Engineer: The target is a colicin immunity protein / pyocin immunity protein from Actinomycetes: MSERERLIEIVQRLMDGDYSSEEEVDSLVAEFQGGVLDPAATELIFWSTDHFDHEPTAAEVVDRALSYSPIEL

The starting antibody Fv, numbered sequentially along each chain, is: VH: EVQLVESGGGLVKPGGSLRLSCAASGFDFERSPMNWVRQAPGKGLEWVGRIRSKKFNYPTDYAAPVKGRFTISRDDSKNTLYLQMNSLKSEDTAVYYCTTEQRPLPTFTLLDYWGQGTLVTVSS VL: QSVLTQPPSVSGAPGQRVTISCTGSSSNIGAGYQVYWYQQLPGTAPKLIIYGKNKRPSGVPDRFSASKSGPSASLAITGLQAEDEADYYCQSYDGSLGGRMVFGTGTKVTVL

A model of the two together, with the target as the first chain:
Amino acid sequence: MSERERLIEIVQRLMDGDYSSEEEVDSLVAEFQGGVLDPAATELIFWSTDHFDHEPTAAEVVDRALSYSPIEL
Amino acid sequence: EVQLVESGGGLVKPGGSLRLSCAASGFDFERSPMNWVRQAPGKGLEWVGRIRSKKFNYPTDYAAPVKGRFTISRDDSKNTLYLQMNSLKSEDTAVYYCTTEQRPLPTFTLLDYWGQGTLVTVSS
Amino acid sequence: QSVLTQPPSVSGAPGQRVTISCTGSSSNIGAGYQVYWYQQLPGTAPKLIIYGKNKRPSGVPDRFSASKSGPSASLAITGLQAEDEADYYCQSYDGSLGGRMVFGTGTKVTVL
Repeated sequence: MSERERLIEIVQRLMDGDYSSEEEVDSLVAEFQGGVLDPAATELIFWSTDHFDHEPTAAEVVDRALSYSPIEL
Repeated sequence: EVQLVESGGGLVKPGGSLRLSCAASGFDFERSPMNWVRQAPGKGLEWVGRIRSKKFNYPTDYAAPVKGRFTISRDDSKNTLYLQMNSLKSEDTAVYYCTTEQRPLPTFTLLDYWGQGTLVTVSS
Repeated sequence: QSVLTQPPSVSGAPGQRVTISCTGSSSNIGAGYQVYWYQQLPGTAPKLIIYGKNKRPSGVPDRFSASKSGPSASLAITGLQAEDEADYYCQSYDGSLGGRMVFGTGTKVTVL
């Protein structure tokens, strides 16, 4: 399973509500955030309809998070 | 307690204008994207448009039948959402609802609220 | 043409199970967009009854459940009761329409 596929699975679980406790949500979020550079990454999941012009798919969230490019100059 | 209360509906002739308001309370309005959804009498639900938060400078999106005629705005200091409707047509006759989006909370609580609606009748 | 198609009506006797289909396409449900279900009692605003995979807001009885497969979704009501008589809508987003919110055509549930 690729890193991208794993991140999509994590986001899909969060979007589906496929968890049973706040501790499980925190663990999934931490793993997602650890896999991406975007400092707004968790907002792409939980405030997605403000960050996108629609409610995204899990793949769209992950691809947005992975496309983040800090200024390198 | 979350409340959304629409007002400003009424009878208007074709080509006329009307401004709807949606008073919001009980949640973080400033941070929440907001939608307008309408329902013609005896018909289904139809998305009209939406507005995002101040964080992104209030971007708006509209359904094709209303684009160019309707304008969504908001006043966060008054917790109020607006729909300005111009060049009204008979097919705009509907109950208009304001709604929140389904997602701003990382908790187990889903934020999804609708007002009771306000009727707009466009008739000669 | 409608993006999400539902049967116009379904009916059942008290205590029975009814299902409501929501047929979409590869540009909406089949693309992985979430599906929401709303109940609209006569003369009232729509109320969310299903979100996520099969989650119910507080106060929605567990006799309401939902599933999706490929481009289609389904709402099930078990133990049908008189108060379930209402209109039901699925809702999703459609990537070919710029990700815009789309509603199903609506289904009237009649309790016999």

Analyst: All structures and binding outcomes here are computed predictions, not measurements.

Engineer: The first round combines HC P33Y, LC G52S and LC G98A. The proline rests on target Thr49 and Asp50, while the glycines graze target Met15/Asp16 and Asp53/His54, respectively. Does this variant hold on any differently?

Analyst: Yes, its predicted hold is far weaker, and no reliable pose emerges. All three side chains grow, so crowding is plausible, but none can be singled out.

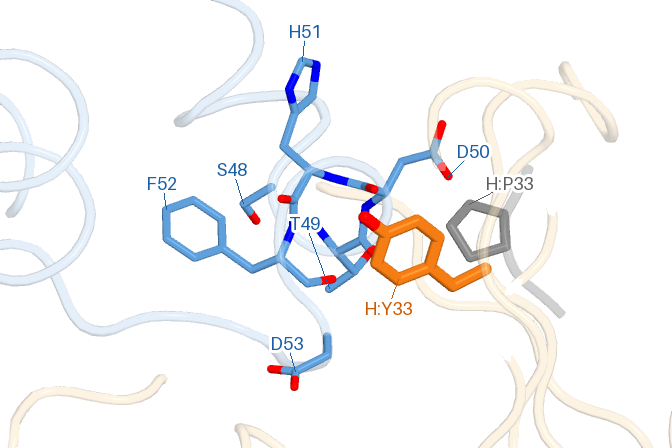
HC P33Y overlaid on the earlier pose near target Thr49 and Asp50, with the old side chain gray, the new one orange and target residues blue. Each close-up shows one of several predicted models, with close polar atoms joined by dashes; the text goes by what most predictions agree on, which may be fewer bonds.

Engineer: Evaluate HC R31H, LC Q34N and LC Y93F against the incumbent, our best design so far. The arginine salt-bridges target Glu43 and touches Trp47, the glutamine hydrogen-bonds to target Asp16, and both LC residues lie against target Glu55.

Analyst: It probably underperforms. LC Phe93 keeps its contact, but HC His31 loses the salt bridge and LC Asn34 trades target Asp16 for a hydrogen bond to Glu55. Shorter side chains may miss their original acidic partners.

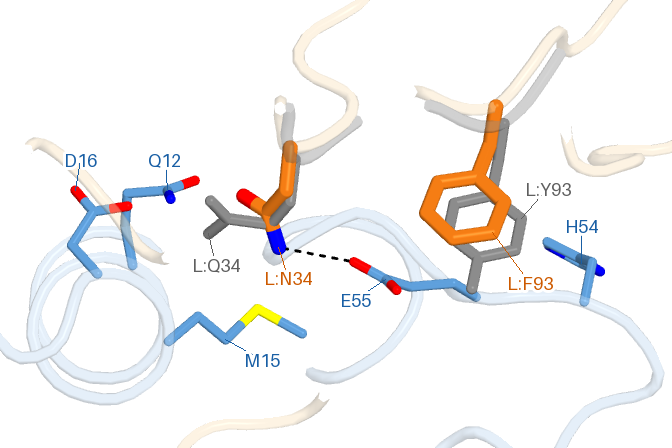
LC Q34N and Y93F with target Met15, Asp16 and Glu55.

Engineer: LC Gly99 only brushes target His54. Does LC G99I make the binder stickier?

Analyst: Yes, it is predicted to be stickier and becomes the incumbent. The isoleucine makes no lasting target contact, though LC Tyr93 now reaches target His54. Any benefit may be indirect, through loop shape.

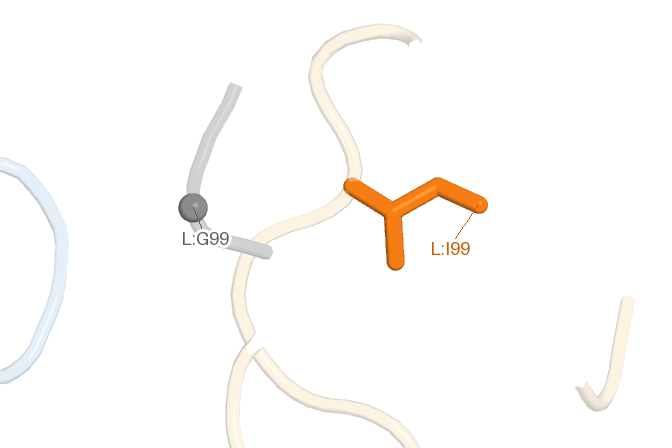
LC G99I, with no target residue close enough to draw.

Engineer: LC Lys55 lies against target Gly17 and hydrogen-bonds to its backbone. Is it correct that LC K55Y outperforms the incumbent?

Analyst: Incorrect; it is expected to underperform. The tyrosine merely skims target Asp16, the backbone bond disappears, and LC Gln34 loses packing on target Met15 and Glu55. In this pose, the ring apparently cannot replace the lysine's contacts.

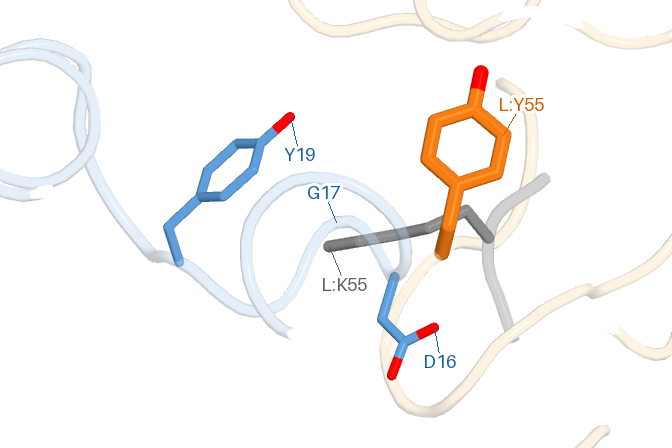
LC K55Y with target Asp16, Gly17 and Tyr19.

Engineer: On the other chain, HC Lys55 salt-bridges target Glu43. Does swapping in HC K55T change the hold?

Analyst: Yes, the modelled hold is much weaker. Threonine only grazes target Asp50, and hydrogen bonds from HC Arg50 to target Phe52 and LC Tyr33 to target Glu60 vanish. This acidic surface probably favors lysine's reach and charge.

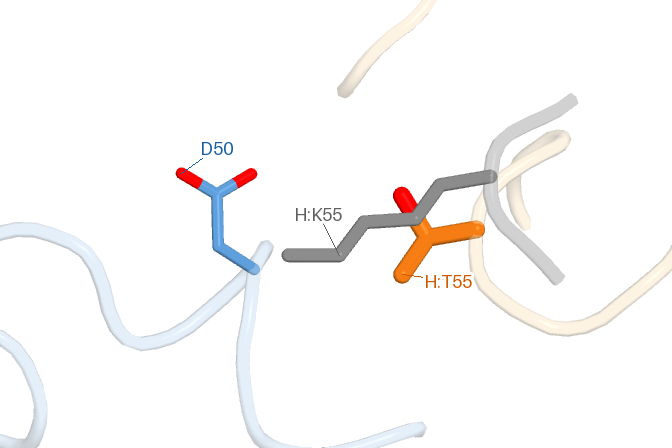
HC K55T beside target Asp50.

Engineer: Evaluate HC P33H alone, replacing the proline that sits on target Thr49 and Asp50.

Analyst: It probably falls far below the incumbent. Histidine touches target Thr49 and Asp53 and bonds to the Phe52 backbone, but the pose shifts. HC Arg50 loses its hydrogen bonds to those residues' backbones, which new salt bridges elsewhere apparently fail to offset.

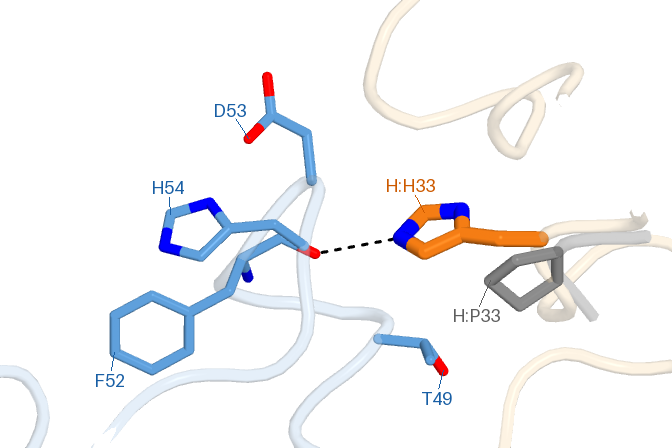
HC P33H with target Thr49, Phe52 and Asp53.

Engineer: LC Tyr33 covers target His54, Pro56 and Thr57 and bonds to Glu60, while LC Lys55 holds target Gly17. Do LC Y33R and K55V make it stickier?

Analyst: No, far less sticky by prediction. LC Arg33 salt-bridges target Glu55 and LC Val55 moves to target Tyr19, Ser20 and Ser21. The binder shifts, again losing HC Arg50's bonds to the target backbone. One new charge pair seems a poor exchange for that network.

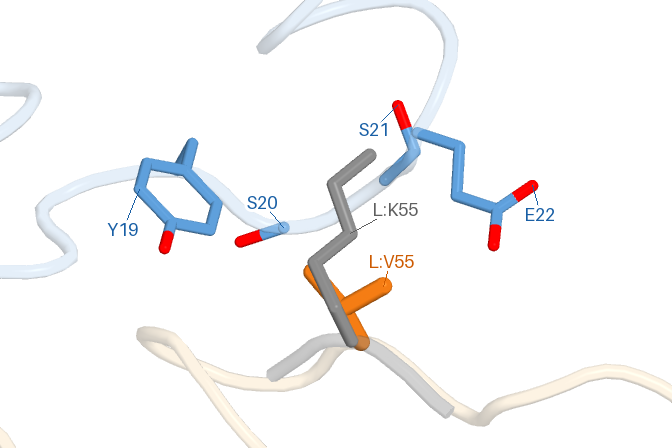
LC K55V with target Tyr19, Ser20 and Ser21.

Engineer: Next come HC P104G, LC Q34N and LC K53S. The proline grazes target Phe46, the glutamine bonds to target Met15 and Asp16, and the lysine pairs backbones with that aspartate. Is it correct that this beats the incumbent?

Analyst: Incorrect; predicted binding is far worse, with no trustworthy pose. A looser HC loop or shorter side chains around target Asp16 could each be responsible.

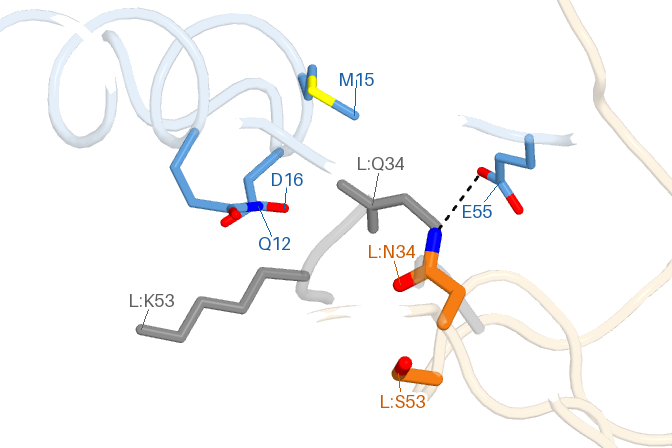
LC Q34N and K53S near target Met15, Asp16 and Glu55.

Engineer: Take HC L105G, LC K55Y and LC I99H. The leucine packs against target Phe46, the lysine bonds to target Gly17, and the isoleucine has no stable partner. Does the hold change?

Analyst: Yes, it is predicted to hold better, and all three carry forward. HC Gly105 has only light contact, but LC His99 meets target His54. LC Tyr55 spreads over target Met15, Asp16, Gly17 and Tyr19, hydrogen-bonding to Tyr19 and the Leu14 backbone. The pose shifts, pairing HC Arg31 with target Asp50 while HC Arg50 loses bonds. Since LC K55Y hurt alone, its fit probably depends on the accompanying substitutions.

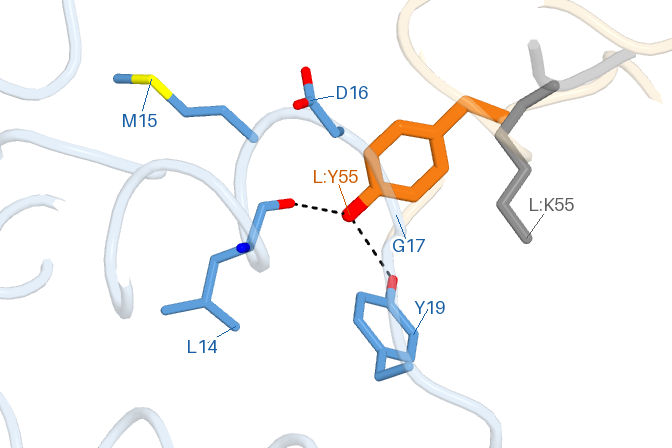
LC K55Y with target Leu14, Met15, Asp16, Gly17 and Tyr19.

Engineer: HC Pro104 now just brushes target Trp47. Evaluate HC P104I.

Analyst: It probably matches the incumbent, which stays. Isoleucine finds no steady contact, so little seems gained or lost.

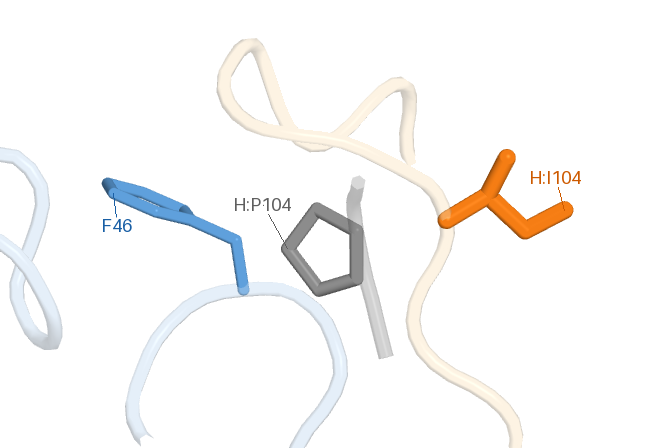
HC P104I near target Phe46.

Engineer: HC Phe56 rests on target Phe52 and Asp53. Does HC F56I make it stickier?

Analyst: No, it is computed to be much less sticky. Isoleucine contacts target Asp50 instead, while LC Tyr36 loses packing on target Glu55 and LC Asn54 loses its backbone bond to target Asp16. The flat ring may steady the whole pose.

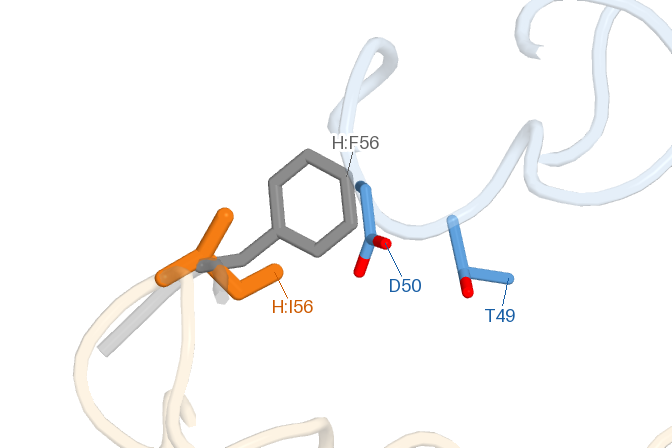
HC F56I with target Thr49 and Asp50.

Engineer: Consider HC P106F, HC F108W and LC A31K, whose present residues touch target Trp47, Phe46 and, faintly, Thr57, respectively. Is it correct that this outperforms the incumbent?

Analyst: Incorrect; predicted performance is on par, so the incumbent stays. HC Phe106 skims target Phe46, HC Trp108 has no consistent contact, and LC Lys31 stays peripheral. The contacts don't explain why the lost packing costs so little.

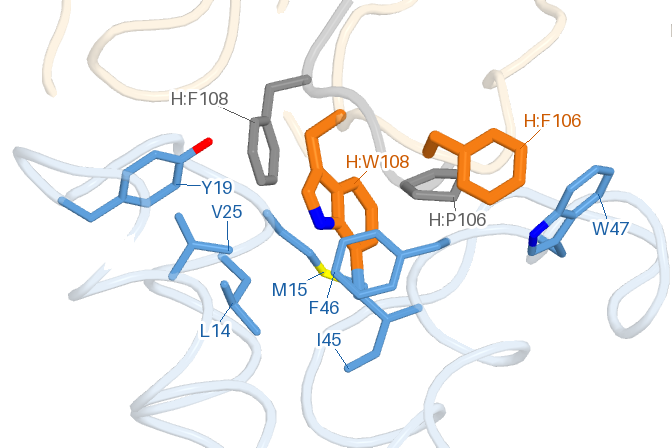
HC P106F and F108W near target Ile45, Phe46 and Trp47.

Engineer: HC Arg31 salt-bridges target Asp50, LC Tyr33 lies on target Thr57, and LC Gly52 grazes target Asp16. Do HC R31Q, LC Y33W and LC G52V alter the hold?

Analyst: Yes, the predicted hold drops sharply, with no dependable pose. Lost charge or added bulk could explain it.

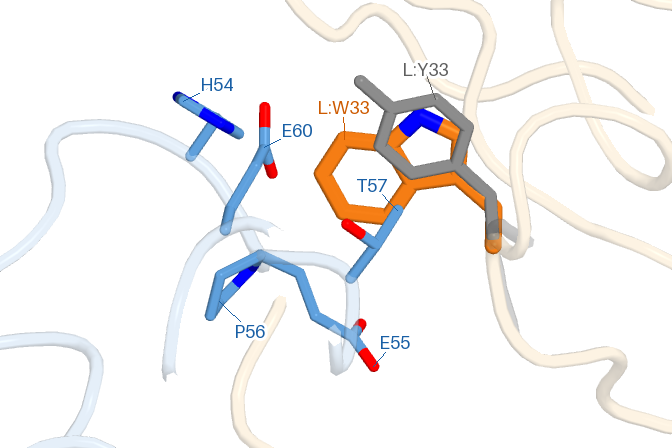
LC Y33W overlaid on the earlier pose near target Pro56, Thr57 and Glu60.

Engineer: Evaluate HC P33I with HC P104I. These prolines lightly touch target Thr49 and Trp47, respectively.

Analyst: It probably outperforms the incumbent, and both are kept. The isoleucines make only slight contact, but HC Arg52 gains a salt bridge to target Asp53 and the HC Arg103 backbone bonds to target Thr49. That comes despite LC Gln34 losing its bond to target Asp16 and HC Glu101 approaching like-charged target Glu55. HC P104I was neutral alone, so HC Ile33 or the pairing likely helps by repositioning neighbors.

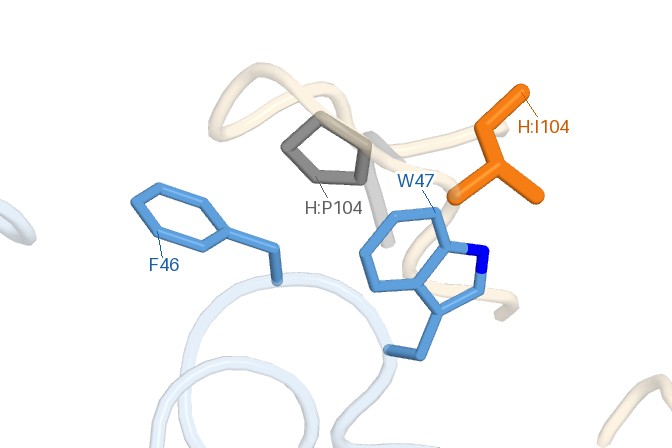
HC P104I with target Phe46 and Trp47.

Engineer: HC Gly105 now pairs backbones with target Phe46, and HC Pro106 sits on target Trp47. Do HC G105Y and P106R make it stickier?

Analyst: No, less sticky in the prediction. Both only skim the target, the backbone bond goes, and HC Phe108 leaves target Met15 and Ile45. Larger side chains may prevent this loop's close approach.

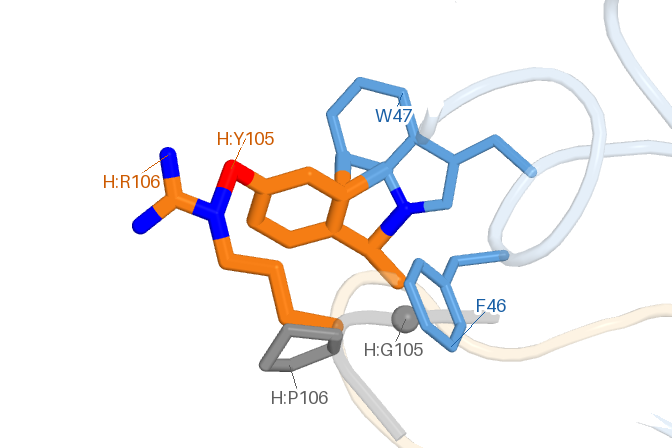
HC G105Y and P106R with target Phe46 and Trp47.

Engineer: Try HC I33N, HC G105L and LC H99R. The isoleucine grazes target Thr49 and Asp53, the glycine bonds to target Phe46, and the histidine contacts target His54. Is it correct that this beats the incumbent?

Analyst: Incorrect; it is expected to do far worse. LC Arg99 retains its contact and HC Asn33 barely reaches target Asp53. HC Leu105 loses the backbone bond, as does HC Arg103 with target Thr49. This again suggests that glycine suits this pose, though its effect is not isolated.

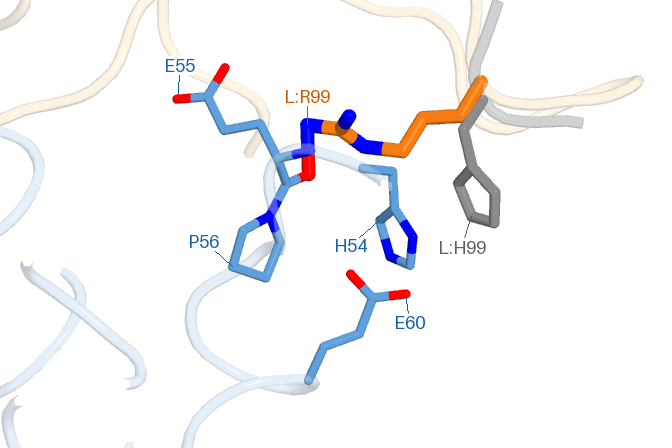
LC H99R near target His54 and Glu55.

Engineer: Which design is best overall?

Analyst: The one with HC P33I, P104I and L105G plus LC K55Y and G99H. It has a confident modelled interface and is predicted to bind far better than the start: VH: EVQLVESGGGLVKPGGSLRLSCAASGFDFERSIMNWVRQAPGKGLEWVGRIRSKKFNYPTDYAAPVKGRFTISRDDSKNTLYLQMNSLKSEDTAVYYCTTEQRIGPTFTLLDYWGQGTLVTVSS VL: QSVLTQPPSVSGAPGQRVTISCTGSSSNIGAGYQVYWYQQLPGTAPKLIIYGKNYRPSGVPDRFSASKSGPSASLAITGLQAEDEADYYCQSYDGSLGHRMVFGTGTKVTVL

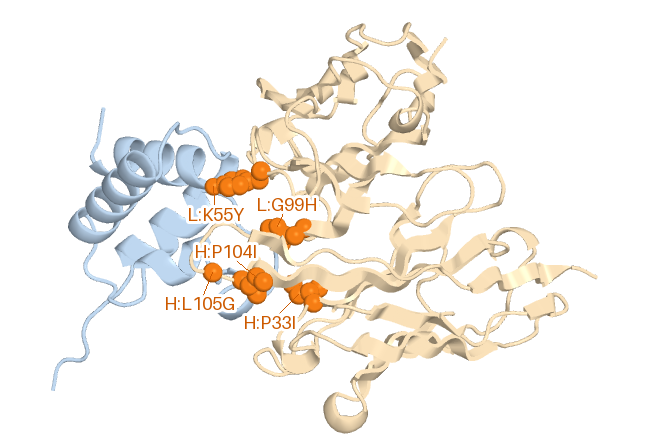
The final complex, with the target pale blue, the binder pale orange and side chains that differ from the start as orange spheres.

Engineer: What does this target want from a binder?

Analyst: The predictions favor long, positive side chains at HC 31, 52, 55 and 103, facing target Asp50, Asp53 and Glu55, with aromatic HC Phe56 alongside. At the target's hydrophobic Ile45, Phe46 and Trp47, they favor a close-fitting loop with HC Gly105, Pro106 and Phe108, although larger rings at the latter two were tolerated in one combination.

Target Leu14 through Tyr19 suits hydrogen bonds from LC Gln34, Lys53 and Asn54, plus LC Tyr55 once the pose accommodates it. LC Tyr36, Tyr93 and His99 cover target His54 and Glu55.

The predictions argue against shortening the basic residues, removing the HC 56 ring, placing rings at HC 33, or restoring bulk at HC 105 in the final pose.